Researcher: The target is a pentacotripeptide-repeat region of a PRORP domain-containing protein from Pentapetalae: MVEGYRSNGKMEAAREVFEAMPQRNFFVWSSMISGYCKKGDVREAKFIFDRIPVRNLVNWNSLISGYAQNGFSEEALKAFGKMQAEGFEPDEVTVVSVLSACAQSGRLDVGKNIHDMLGHKRIKLSQIVLNALVDMSGHSWTVQGGS

The starting binder is a nanobody, numbered sequentially along its chain: QVQLVESGGGLVQAGGSLRLSCAASGRTFSNADMGWFRQAPGKEREIVGAIEYIVGFQYYADSVRGRVTISRDYAQNTVYLQMNSLKPEDTAVYYCAAKDPGGYRGITREEDVDYWGQGTQVTVSS

How does it sit?

Modeller: Every structure and outcome here comes from comparing computed models, and none is measured. The binder's CDR2 loop lies across the target's helices: Tyr53 meets target Asn113, Ile54 and Val55 cover a largely hydrophobic patch around target Leu77, Phe80 and Val110, and Phe57 and Tyr59 rest on target Ala85. In CDR3, Pro101 touches target His120, Tyr104 reaches target Lys121, and Gly106 shares a backbone hydrogen bond with target Gln84. Each mutation is made in the best binder so far, the parent.

Researcher: Is glycine 106 to leucine bad news for binding?

Modeller: Neither good nor bad, as predicted, so the parent stays. Leucine trades the backbone bond with target Gln84 for packing on target Ala85, which binder Tyr59 stops touching. The gains and losses may cancel.

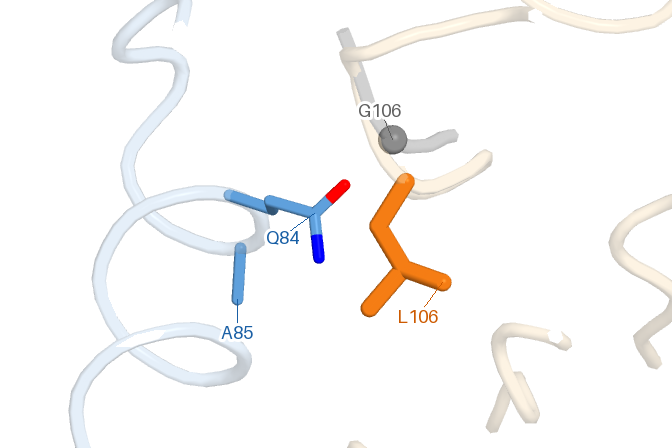
Glycine 106 to leucine, with the old residue gray, the new one orange, and target Gln84 and Ala85 blue. Each close-up shows one of several predicted models, with close polar atoms joined by dashes; the text follows the consensus of the predictions, so the two can differ.

Researcher: Give me a call on valine 55 to arginine: keep, cut, or indifferent?

Modeller: Cut; predicted binding worsens sharply. Valine sits against target Leu77 and Val110, whereas this design cannot be placed reliably. A long, charged side chain probably suits that greasy patch poorly.

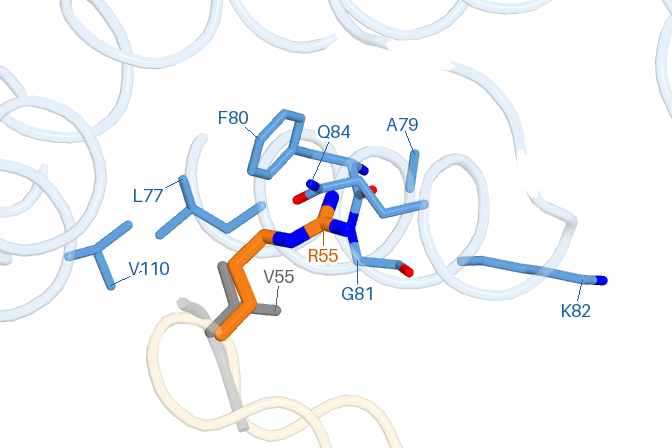
Valine 55 to arginine, laid onto the parent's pose, with target Leu77, Phe80 and Val110.

Researcher: Were the binder to carry tyrosine 104 to glycine, how would it fare?

Modeller: Likely better, and this becomes the parent. Tyrosine's packing on target Glu89, Lys121 and Ile123 goes, as does its bond to Lys121. Instead, glycine's backbone hydrogen-bonds to target Gln84, and binder Tyr53 gains a bond to target Asp116. Shedding the ring may let the loop settle more favorably.

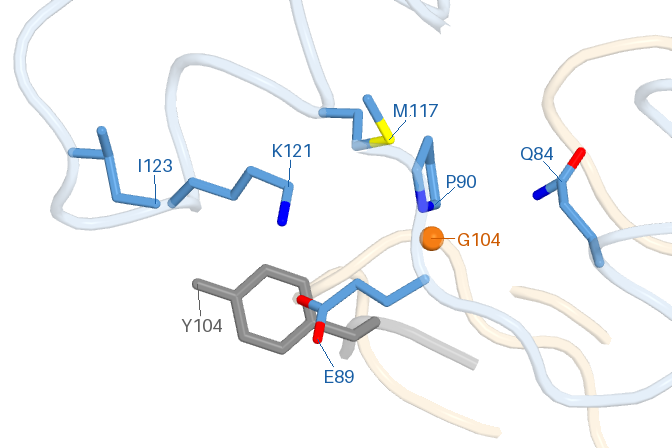
Tyrosine 104 to glycine, with target Gln84, Glu89, Lys121 and Ile123.

Researcher: How does binding shift, if at all, with glycine 102 to glutamate?

Modeller: It shifts far downward in the prediction. This CDR3 glycine only grazes target Met117, His120 and Lys121, and glutamate finds no stable partner. Other contacts disappear too, including binder Tyr53's bond to target Asp116, suggesting that the added bulk or charge disturbs the wider fit.

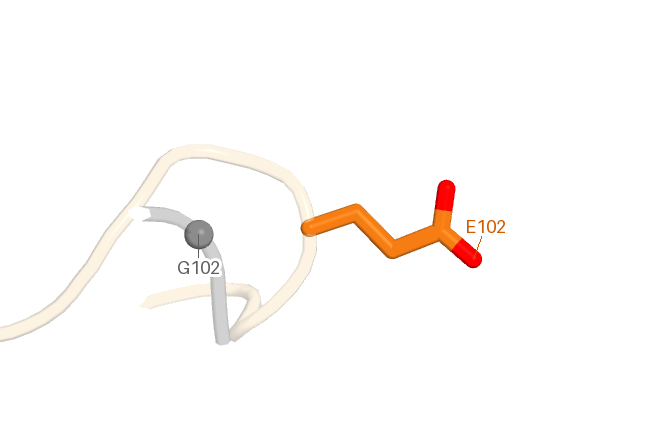
Glycine 102 to glutamate, with the parent laid onto the new pose.

Researcher: Describe the change in predicted affinity from glycine 104 to isoleucine.

Modeller: Predicted affinity falls. Isoleucine packs against target Glu89, Pro90, Met117 and Lys121, but the backbone bond to target Gln84 goes, as does binder Tyr53's bond to target Asp116. As with tyrosine, bulk here seems to cost more than its packing returns.

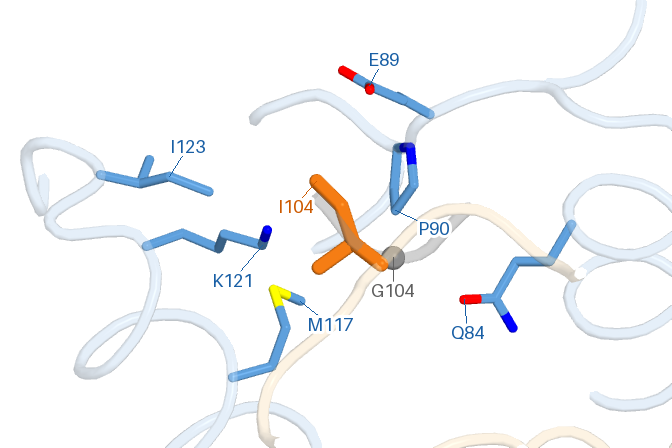
Glycine 104 to isoleucine, with target Gln84, Glu89, Pro90, Met117 and Lys121.

Researcher: Is arginine 105 to tyrosine bad news?

Modeller: Yes, predicted binding is weaker. In CDR3, arginine rests on Gly87 in a target loop. Tyrosine instead spreads over target Gln84, Glu89, Pro90, Met117 and Lys121, while binder Tyr53 loses target Asp116 and binder Pro101 loses target His120. Accommodating the ring may pull those contacts apart.

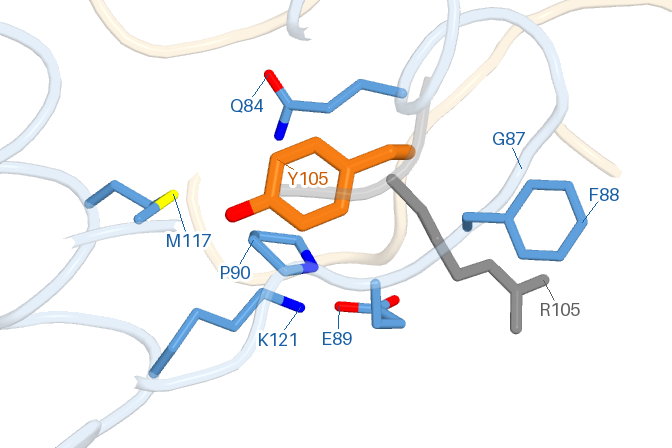
Arginine 105 to tyrosine, with target Gln84, Gly87, Glu89 and Met117.

Researcher: Keep, cut, or indifferent on glycine 106 to tyrosine?

Modeller: Cut; modelled binding is far worse. Glycine bonds backbone to backbone with target Gln84, but with tyrosine no dependable arrangement emerges. Since leucine is tolerated in the starting design, the trouble may be the larger, rigid ring.

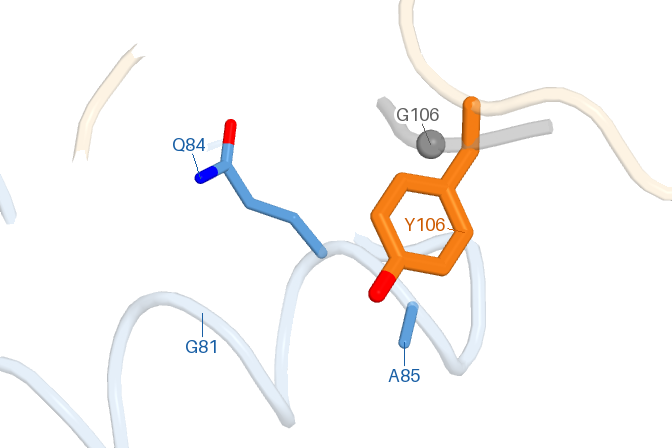
Glycine 106 to tyrosine, with target Gly81, Gln84 and Ala85.

Researcher: How would phenylalanine 57 to histidine fare against the parent?

Modeller: Likely far worse. Phenylalanine lies over target Gly81, Lys82 and Ala85, where the small glycine and alanine leave helix surface open to a flat ring. The smaller, more polar histidine may cover it poorly, though this design's placement is too uncertain to tell.

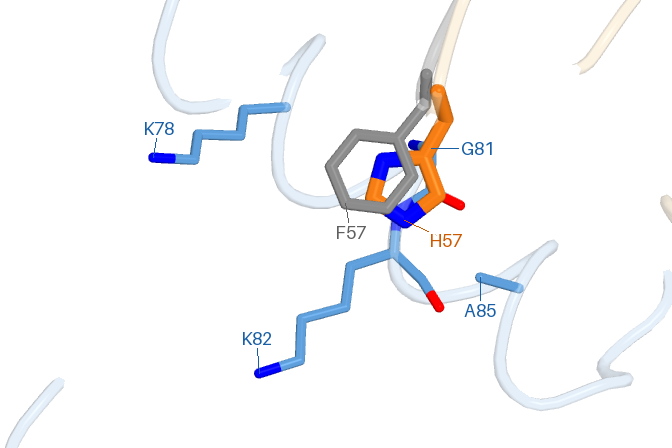
Phenylalanine 57 to histidine, laid onto the parent's pose, with target Gly81, Lys82 and Ala85.

Researcher: Does binding shift with isoleucine 54 to leucine?

Modeller: It is predicted to shift steeply downward. Isoleucine nestles against target Phe80 and Asn113, with a backbone bond to the latter, and the leucine design has no trustworthy pose. Both side chains are hydrophobic and equal in size, so the position of the branch probably matters.

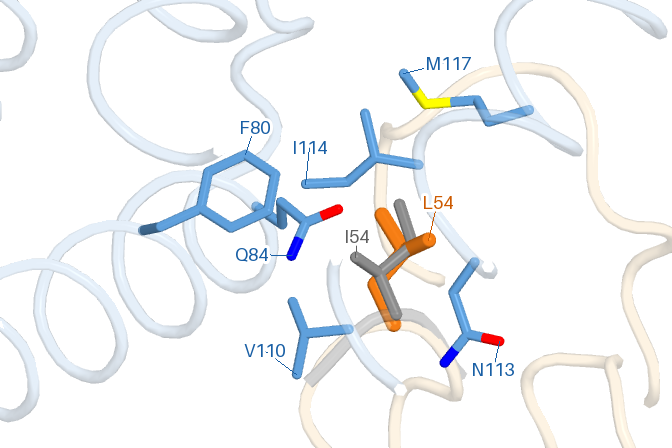
Isoleucine 54 to leucine, with target Phe80, Asn113, Ile114 and Met117.

Researcher: What happens to predicted affinity with valine 55 to tyrosine?

Modeller: Predicted affinity falls a long way. Valine fits against target Phe80 and Val110, while tyrosine leaves the binder's position unresolved. Taken with arginine, this suggests a site with little room for large side chains with polar ends.

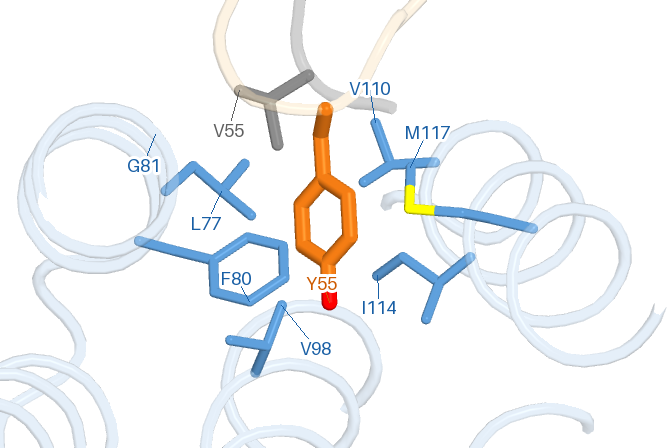
Valine 55 to tyrosine, with target Leu77, Phe80 and Val110.

Researcher: Is proline 101 to isoleucine bad news?

Modeller: No, it's good news in the prediction, and this design is the new parent. Isoleucine keeps proline's contact with target His120 and adds packing and a backbone hydrogen bond to target Lys121. Binder Gly103 also gains a backbone bond to target Gln84, although binder Phe57 slips off target Ala85. Removing proline's ring may free the backbone while preserving a hydrophobic surface.

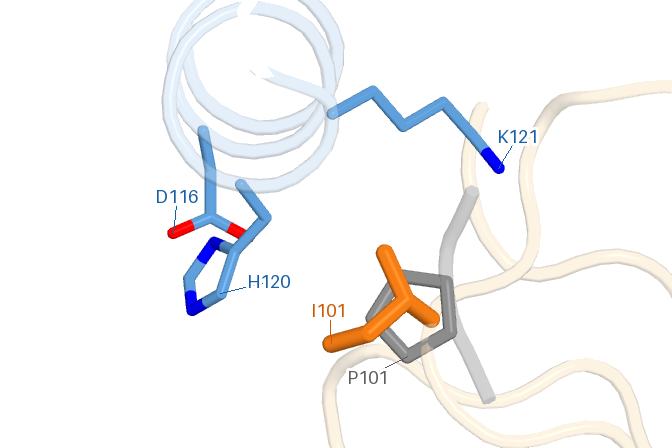
Proline 101 to isoleucine, with target Asp116, His120 and Lys121.

Researcher: What is your call on arginine 105 to threonine?

Modeller: Cut; expected binding worsens greatly. Threonine touches target Gly87 and Glu89 but lacks the backbone bond that arginine makes to Glu89 in this parent. Binder Tyr53 also loses target Asp116. Branching close to the backbone may change how the loop lies.

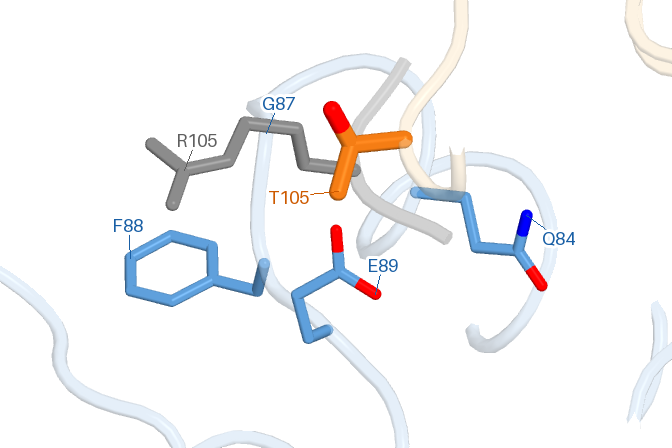
Arginine 105 to threonine, with target Gln84, Gly87 and Glu89.

Researcher: Were it arginine 105 to asparagine, how would the binder fare?

Modeller: Likely worse than the parent. Asparagine stays on target Gly87 without the bond to target Glu89, and binder Gly103 and Gly106 lose their backbone bonds to target Gln84. Arginine may help hold this whole stretch in place.

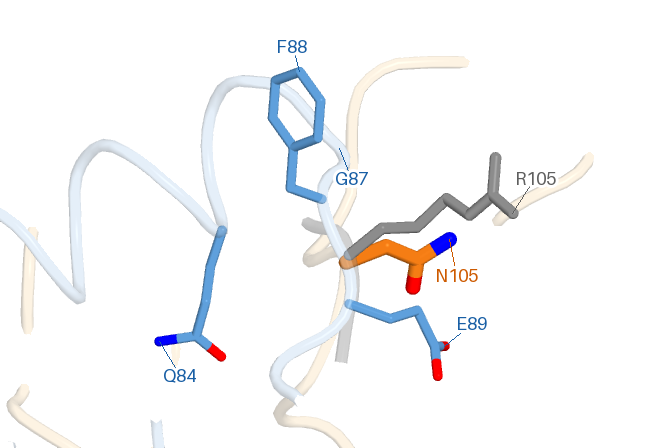
Arginine 105 to asparagine, with target Gln84, Gly87 and Glu89.

Researcher: How does binding shift, if at all, with tyrosine 53 to glutamate?

Modeller: Modelled binding shifts sharply downward. Tyrosine packs against target Asn113 and hydrogen-bonds to target Asn113, Asp116 and Met117. The glutamate design finds no convincing placement; plausibly it misses the ring and brings a negative charge too near Asp116.

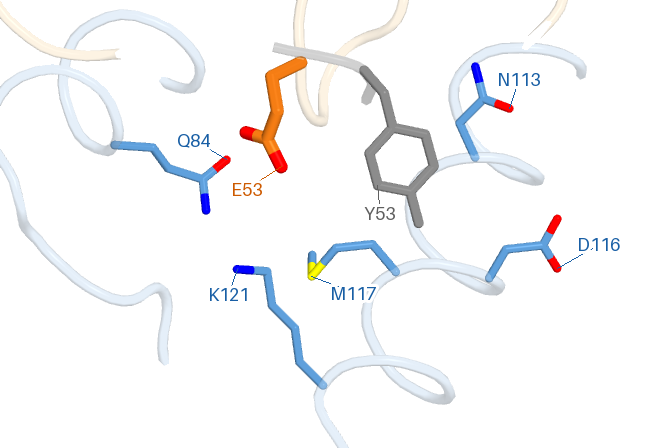
Tyrosine 53 to glutamate, with target Asn113, Asp116 and Met117.

Researcher: Describe the effect of tyrosine 53 to leucine.

Modeller: Predicted affinity falls steeply. Of tyrosine's contacts, leucine keeps only the backbone bond to target Asn113, and new contacts between binder Asn31 and target His120 do not compensate. Leucine is uncharged, so losing the ring and its hydroxyl seems the common cost of both replacements.

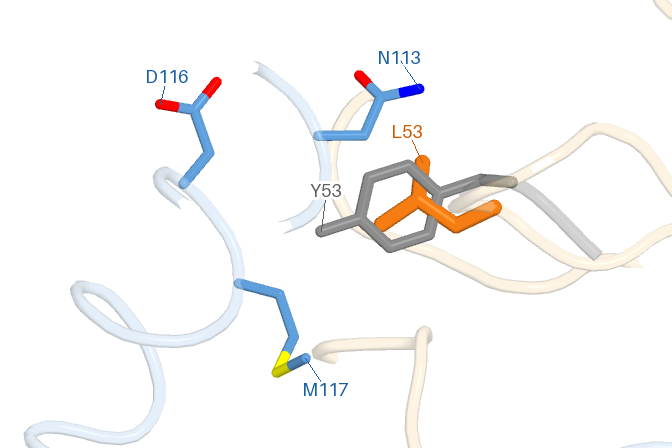
Tyrosine 53 to leucine, with target Asn113, Asp116 and Met117.

Researcher: Is arginine 105 to phenylalanine bad news?

Modeller: Yes, binding is expected to weaken. The ring reaches the same target residues as tyrosine at this position, giving up target Gly87 and the backbone bond to target Glu89. Binder Tyr53 again loses target Asp116, so broader packing here appears to come at CDR2's expense.

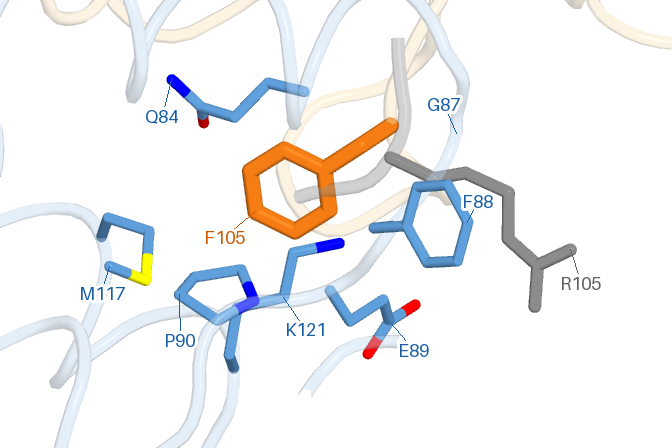
Arginine 105 to phenylalanine, with target Gly87, Glu89, Pro90 and Met117.

Researcher: Keep, cut, or indifferent on glutamate 52 to threonine?

Modeller: Keep; predicted binding improves, making this the parent. In CDR2, glutamate leans on target Gln84, which threonine hardly reaches. Binder Phe57 regains target Ala85, while binder Tyr53 loses a bond to the backbone of target Asn113. These contacts don't clearly explain the gain, though a shorter, neutral side chain may be easier to bury.

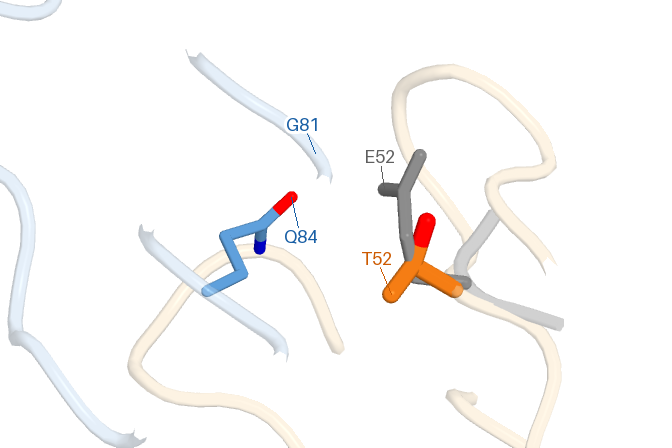
Glutamate 52 to threonine, with target Gly81 and Gln84.

Researcher: How would the binder fare with valine 55 to isoleucine?

Modeller: Likely on par with the parent, so valine stays. Both touch target Leu77, Phe80 and Val110, though binder Phe57 loses target Lys78. The patch seems to accept a slightly larger aliphatic side chain without rewarding it.

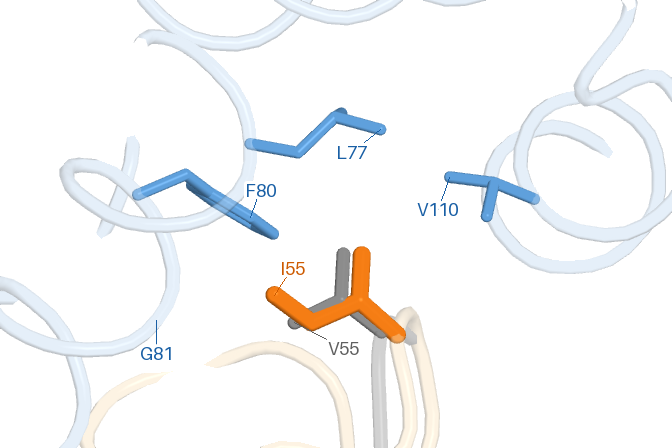
Valine 55 to isoleucine, with target Leu77, Phe80 and Val110.

Researcher: Which design is best overall?

Modeller: The one combining tyrosine 104 to glycine, proline 101 to isoleucine and glutamate 52 to threonine. Its interface is modelled with confidence, and it is predicted to bind far better than the start: QVQLVESGGGLVQAGGSLRLSCAASGRTFSNADMGWFRQAPGKEREIVGAITYIVGFQYYADSVRGRVTISRDYAQNTVYLQMNSLKPEDTAVYYCAAKDIGGGRGITREEDVDYWGQGTQVTVSS

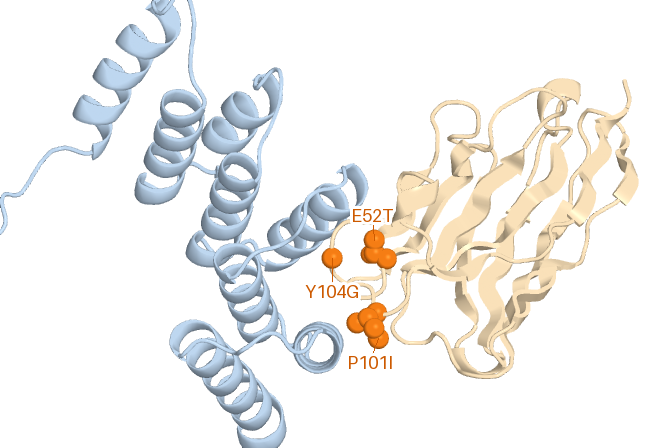
The final complex, with the target pale blue, the binder pale orange, and side chains that differ from the start as orange spheres.

Researcher: What does this target want from a binder?

Modeller: The predictions favor a closely fitted CDR2. That means binder Tyr53 bonding to target Asn113 and Asp116, Ile54 against target Phe80 and Ile114, valine or isoleucine at 55 on the hydrophobic patch, and Phe57 over target Gly81 and Ala85. Beside them, threonine is preferred to glutamate at binder position 52.

In CDR3, they favor isoleucine at 101 against target His120 and Lys121, glycines at 103, 104 and 106 offering their backbones to target Gln84, and arginine at 105 beside target Gly87 and Glu89.

They disfavor large polar residues at binder position 55, glutamate at 102, bulk at 104, tyrosine at 106, and every replacement tried at 53, 54, 57 and 105, even conservative ones. Extra CDR3 packing is a poor trade in these models when it costs the hydrogen bond between binder Tyr53 and target Asp116.